Side-chain substitutions in a minibinder against the MutT pyrophosphatase

The target was MutT, a NUDIX-family 8-oxo-dGTP pyrophosphatase from Actinomycetes: MEANDIDWSGPQGSFKLRAAGVVSDGERVLVCAVDGIDGWFLPGGRVRFGEDSAAGLRRELWEELGVRVSVDGGPLLVAEGIRDAGGVIHQEVCFYYPVAWPERVPPEPVTGRDGNRFRWVRFDDLAGLPFLPPEILGVLTGRVGGLRHVCFDRRAPRPAERGKSPDHGGMTGRRA

The starting design was a 66-residue minibinder: MIRASVEEDVTPEAVRFRLVVEDDDGNQLTAVLTFYNVDGKLDLEQARKEVLIDLRAMRRYLEAQR

Backbone model:
């Protein structure tokens, strides 16, 4: 068990609580990737007991990038993800926050501390990106104020196809 | 092939979309998106544009798993 992470598993399922950032320099958004996962996702990670999700996001960005950020306002999106794999339910909740890149910190180079690759992508180019989770990509492009909630559910592939799913690490197994 | 559908439900408080993407093998992705009308600022046309981007991304994702 990871010490303070809000991350459970038991015989009937698993749960994790995450926070992620729409980190922007005004024209671009920061995305990341890791080896073994086919797609780009937002930087963030698991929330720990004793911190709220905004605090968790600030901590993760400091740990991964060495950058101290302010989290501006409330979340723009709360997402629930549900997947059934082999009769085991995997579930997560992720809070997504807008984050301004600190004005006095050069946006490049961005050097990840844990082997994650980071890349600035213009907002106009997001719609074509192989992005994870795919169900929230539109929120990132809209720039409309207000709160959104997304609940997404993925069926397990037929038994002959399950071992080939790239979801293995991308939704429920991917854990920054 | 891959089929995609969107159902839309508009109320004074929010607009809600139900997206379904399904292939011929019964693999399915579903998403329910709610856009809250905070302070009367909900832009329905913009929400519809965002949802279409989500739908296309979901189709690409399911295609990539084949």

The site comprised a target strand from Arg148 to Arg154, a helical stretch from Pro134 to Thr141, and nearby residues including Ala127 and the loop around Val144. The binder's third strand paired with the target strand, while its helix lay across the helical stretch. Below, residues numbered up to 66 are the binder's, and all higher numbers are the target's.

All structures and binding outcomes here were predicted by computer, not measured. Each variant was compared with the parent, meaning the best design up to that point.

The first variant combined Leu29 to Asn with Leu33 to His, both on the pairing strand, and scored above the starting design. Asn29 rested against Arg154 as the leucine had. His33 kept the packing on Val150 and added a hydrogen bond to the backbone of Glu135, although Tyr36 lost touch with His149. The new bond is a plausible source of the gain, since leucine's side chain cannot make one, but neither substitution was tested alone. Both were carried forward.

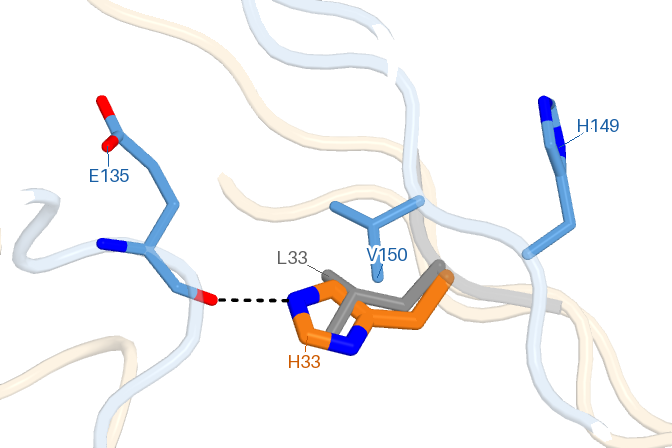
Leu33 to His beside Glu135, His149 and Val150, with the old side chain in gray, the new one in orange and target residues in blue. Each close-up shows one of several predicted models, with close polar atoms joined by dashes; only those that persist from model to model count as bonds in the text.

Phe35 to Glu on the strand, with Met58 to Asn on the helix, underperformed the parent in silico. Glu35 formed a salt bridge with Arg148 but gave up the ring's contact with Val144. The shorter, polar Asn58 only grazed Pro134 and Glu135, where methionine had packed. Gln46 and Glu50 also lost contacts with the Val144 loop. The added charge pair apparently did not cover these losses.

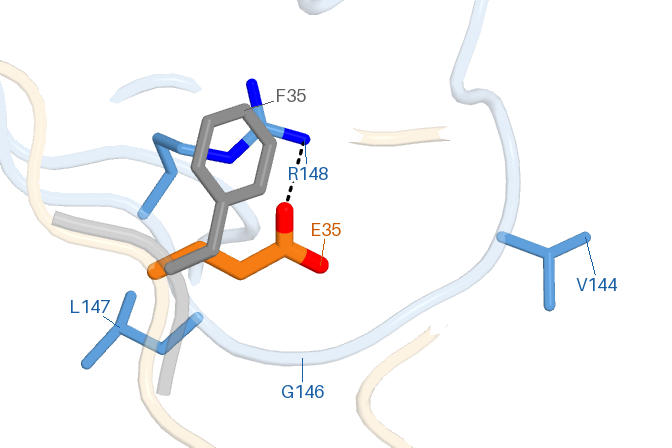
Phe35 to Glu, shown with Val144, Leu147 and Arg148.

With Gln28 to Glu and Thr30 to Ser, the score stayed about level. Gln28 had hardly reached the target, whereas Glu28 made a backbone hydrogen bond with Ala156. Ser30 preserved the backbone pairing with Asp153, which does not involve the side chain. The parent was retained.

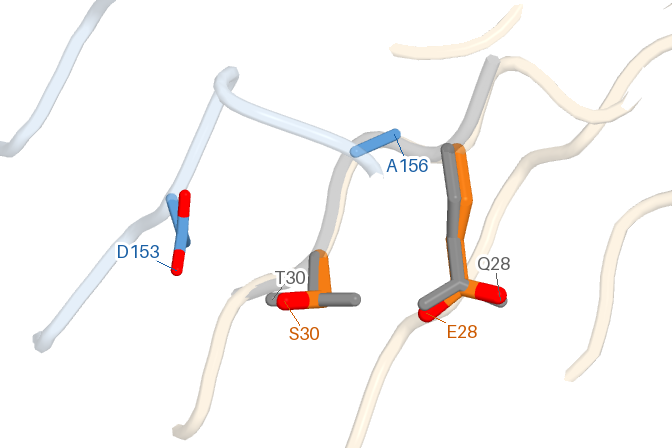
Thr30 to Ser and Gln28 to Glu, near Asp153 and Ala156.

Two helix substitutions, Ala47 to Lys and Ile53 to His, scored below the parent. Position 47 was marginal to the interface with either residue. Ile53, however, had packed against Leu137 and Gly138, and His53 leaned on Thr141 instead. Phe35 and Gln46 came off Val144, and Tyr36 lost its backbone bond to Leu147. A flat, polar ring was probably a poor replacement for an aliphatic group on this nonpolar patch.

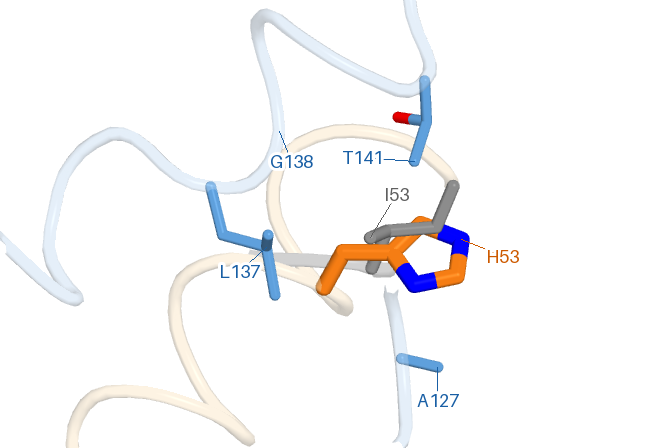
Ile53 to His among Ala127, Leu137, Gly138 and Thr141.

Gln28 to Arg together with Met58 to Lys scored far below the parent. On paper there were gains: Arg28 made a backbone bond with Arg155, and Lys58 formed a salt bridge with Glu135. But the packing of position 58 on Pro134 disappeared, along with the contacts of Ala31 and His33 with Glu135 and of Asp54 with Ile136. Asp54 also ended up close to the like charge of Glu135. The lysine may have won its salt bridge by disturbing the arrangement around that glutamate.

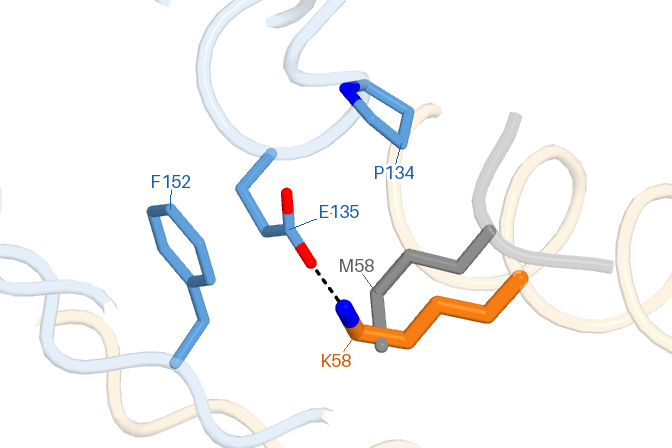
Met58 to Lys next to Pro134, Glu135 and Phe152.

Pairing Thr30 to Ser with Leu42 to Asn left the score essentially unchanged. Serine again maintained the backbone bond to Asp153. Leu42, in a binder loop, had only brushed Val144, and Asn42 made no lasting contact, so there was little to lose. Neither change was kept.

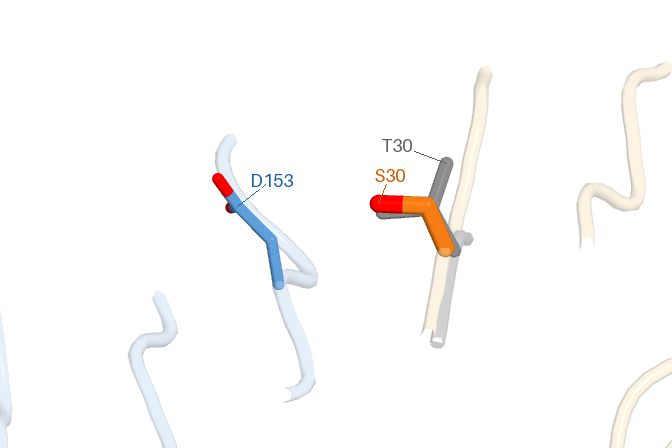
Thr30 to Ser opposite Asp153.

His33 to Tyr with Asp54 to Trp underperformed by a wide margin in silico. Tyr33 reproduced the histidine's contacts, which directs suspicion toward the helix substitution. Asp54 had packed on Glu135 and Ile136 and hydrogen-bonded to the backbone of Leu137 and Gly138, whereas Trp54 merely lay against Glu135. Ala31, Phe35 and Glu50 lost contacts too, although Tyr36 regained His149. An indole was probably too large for a spot so close to the target's main chain.

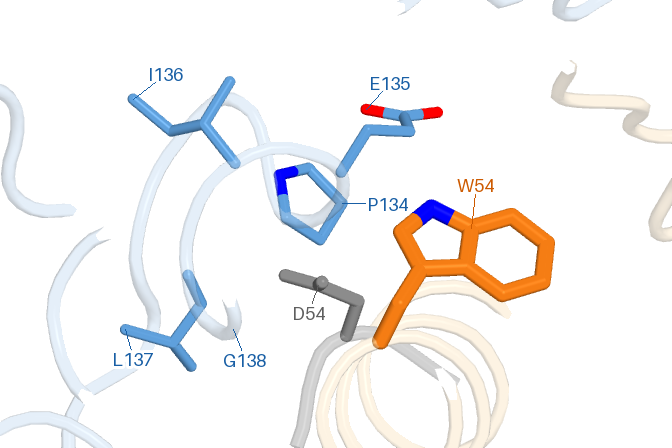
Asp54 to Trp against the target stretch from Pro134 to Gly138.

The variant carrying Asn29 to Tyr and Met58 to Leu roughly tied with the parent. Tyr29 extended the packing from Arg154 to Ala156, while Leu58 held on to Glu135 but not Pro134. Leucine preserves methionine's hydrophobic character, which may explain why it was tolerated, although a gain at 29 could have masked a loss at 58. The parent stayed.

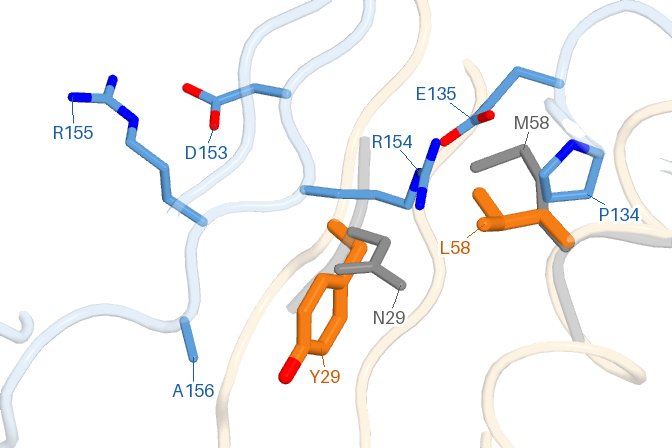
Asn29 to Tyr and Met58 to Leu, with Pro134, Glu135, Arg154 and Ala156.

Thr30 to Lys plus Tyr61 to Asp scored below the parent. Lys30 still paired with Asp153 through the backbone. Tyr61, late in the helix, had spanned Leu132, Pro134 and Arg154 and hydrogen-bonded to that arginine. Asp61 made a salt bridge with Arg154 but packed only on Pro134, suggesting that the ring's broad coverage was worth more than the charge pair.

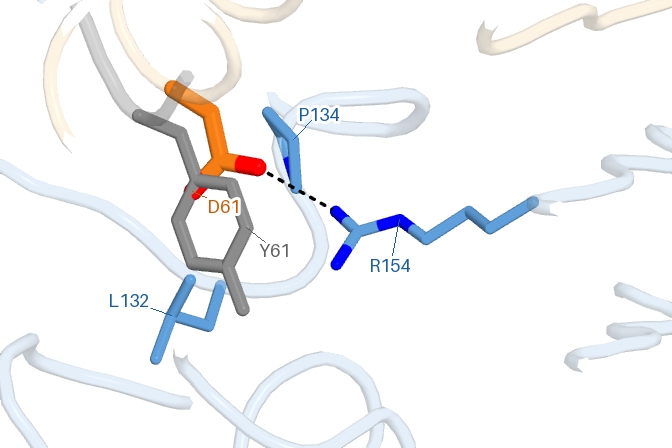
Tyr61 to Asp beside Leu132, Pro134 and Arg154.

Substituting Val32 to Arg and Asp54 to Leu put the score far below the parent's. Arg32 kept the backbone pairing with Cys151 and added packing against it. Leu54 still touched Glu135 and Ile136, but its hydrocarbon side chain could not replace the hydrogen bonds to Leu137 and Gly138. Ala47 picked up Val144, while Ile53 slipped off Gly138 and Glu50 lost its bond to Arg143. Leaving target backbone groups without a polar partner was the likelier cost, though the arginine may have contributed.

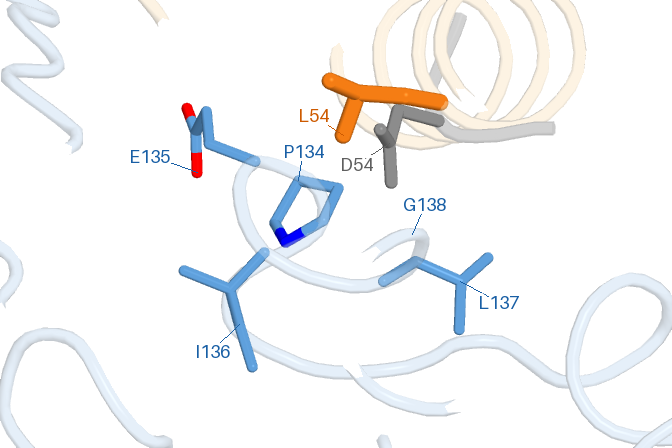
Asp54 to Leu facing Glu135, Ile136, Leu137 and Gly138.

Phe35 to Asp and Glu50 to Lys together scored on a par with the parent, and were not adopted. The salt bridge to Arg148 passed from Glu50 on the helix to Asp35 on the strand, which also stayed against Val144. Lys50 hydrogen-bonded to Thr141 and packed on Val144, and His33, Val38 and Leu42 gained contacts. The substitutions may have compensated for one another by leaving Arg148 an acidic partner. Evidently an aromatic ring at 35 was not indispensable.

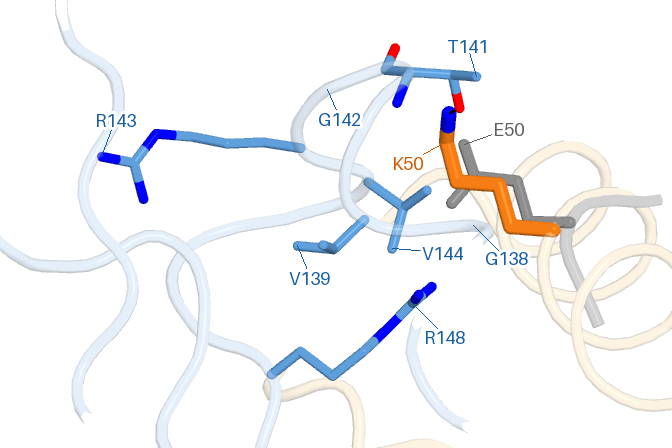
Glu50 to Lys, shown with Thr141, Arg143, Val144 and Arg148.

Asp54 to Ser, accompanied by Arg66 to Gln, outperformed the parent in silico. Residue 66, at the binder's C-terminus, had no stable target contact before or after, so the serine is the more likely cause. Ser54 hydrogen-bonded to the backbone of Glu135 and Gly138, where aspartate had bonded to Leu137 and Gly138. Ile53 now reached Ala127, although Tyr36 lost its backbone bond to Leu147. A small, neutral hydroxyl presumably satisfied the target's main chain without placing a negative charge near Glu135. This variant became the parent.

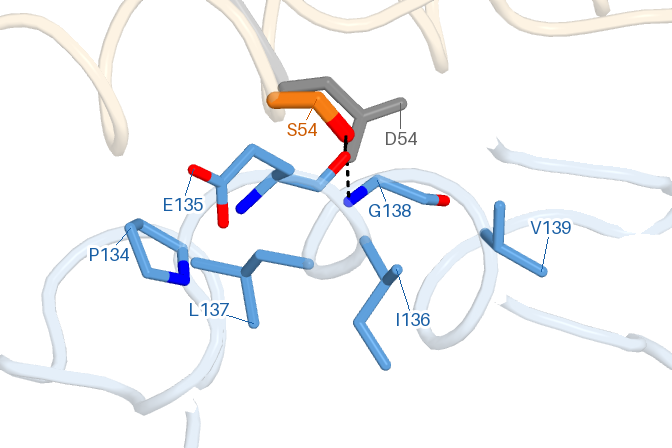
Asp54 to Ser alongside Glu135, Leu137 and Gly138.

Gln28 to Ile with Asn29 to Ser made no real difference to the score. Position 28 exchanged packing on Pro157 for packing on Met171, and Ser29 sat against Arg154 just as asparagine had. This end of the strand seemed to accept quite varied side chains. The parent was unchanged.

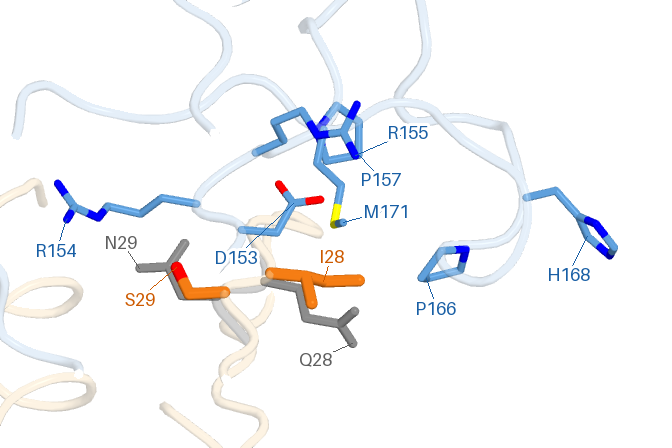
Gln28 to Ile and Asn29 to Ser, near Arg154, Pro157 and Met171.

A variant with Gln46 to Gly and Ser54 to Ile scored below the parent. Glycine removed the side chain that had packed on Val144, and it also tends to destabilize helices. Ile54 pressed against Glu135 and Gly138 without the serine's hydrogen bonds. Glu50 gained packing on Arg143, but Ile53 lost Ala127. Either substitution could account for the decline.

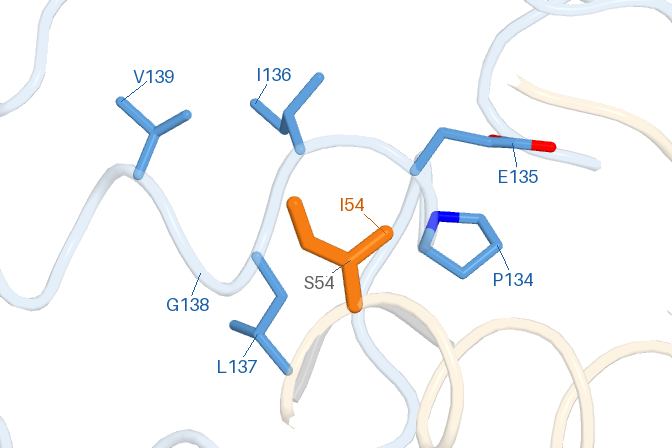
Ser54 to Ile in front of Glu135 and Gly138.

The combination of Gln28 to Asp and Ser54 to Val underperformed in silico. Asp28 lost Pro157 and only skimmed the end of the target strand. Val54 packed on Glu135 with no hydrogen bonds, Ile53 again left Ala127, and Glu50 traded its backbone bonds with Arg143 and Val144 for a bond to Thr141. Given the tolerance seen at 28, this suggested that even a modest nonpolar residue could not stand in for serine.

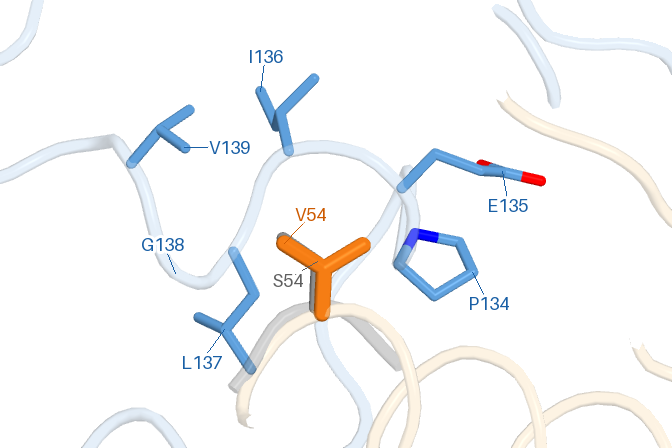
Ser54 to Val with the target segment from Pro134 to Val139.

Glu50 to Asp and Gln65 to Phe, made together, scored about the same as the parent and were not kept. The shorter Asp50 formed a salt bridge with Arg143 instead of Arg148, giving up its backbone bonds to the loop, and Ile53 lost Ala127. Phe65 packed on Arg158 and Pro159, where glutamine had made no steady contact, and Asn27 and Asn29 gained contacts around Ala156. Gains at one edge may have balanced losses at the other.

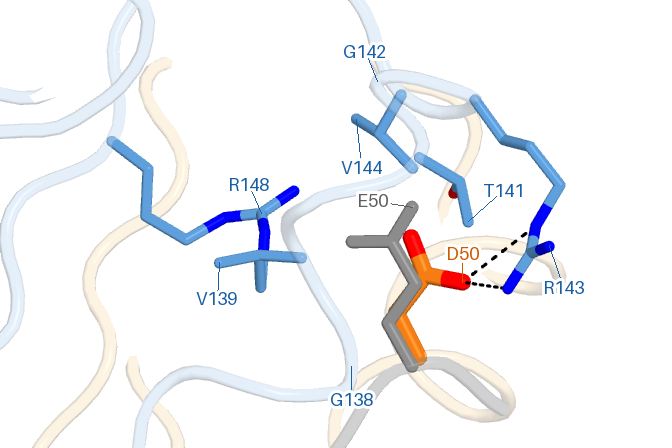
Glu50 to Asp among Gly138, Arg143, Val144 and Arg148.

When Ser54 to Gln was combined with Tyr61 to Thr, the variant scored far below the parent. Gln54 bonded to the backbone of Glu135 but not Gly138. Thr61 retained Pro134 while losing Leu132 and Arg154. Neighbouring contacts were reshuffled, and the losses included the His33 bond to Glu135 and the Gln46 packing on Val144. Glutamine was probably too long despite being polar, and threonine too small to cover the tyrosine's patch, but their effects could not be separated.

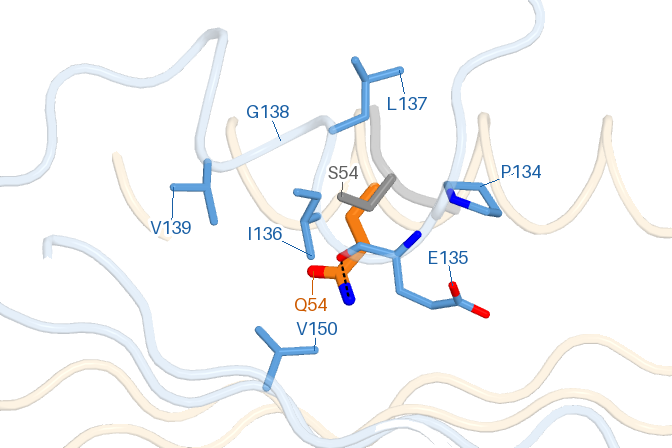
Ser54 to Gln, shown with Glu135, Gly138 and Val150.

The best design overall carried Leu29 to Asn, Leu33 to His, Asp54 to Ser and Arg66 to Gln. It scored above the starting design, and its interface was predicted with confidence.

Its sequence was: MIRASVEEDVTPEAVRFRLVVEDDDGNQNTAVHTFYNVDGKLDLEQARKEVLISLRAMRRYLEAQQ

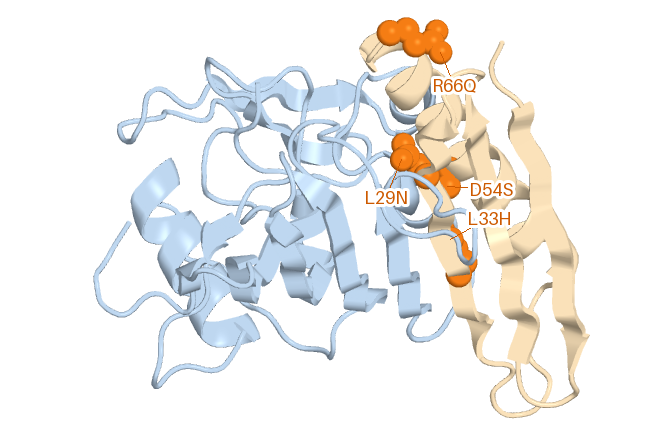
The whole final complex, with the target in pale blue, the binder in pale orange and side chains that differ from the start as orange spheres.

For this target, the predictions favored a strand that paired through binder residues 30, 32 and 34 with Asp153, Cys151 and His149. At 33, they favored a side chain such as histidine that could both pack on Val150 and hydrogen-bond to the Glu135 backbone. On the helix, the preferred set was an aliphatic residue at 53 against Leu137 and Gly138, a small neutral hydrogen-bonding residue at 54, methionine or leucine at 58 near Pro134 and Glu135, and tyrosine at 61 across Leu132, Pro134 and Arg154. The best design also covered Val144 with Phe35, Gln46 and Glu50, the last pairing with Arg148, though that region accepted other arrangements. Positions 28 to 30 appeared permissive.

The predictions argued against bulky or nonpolar residues at 54, and against trading the packing at 58 or 61 for a salt bridge or a short polar side chain. Since substitutions always came in pairs, these preferences remain inferences about individual positions.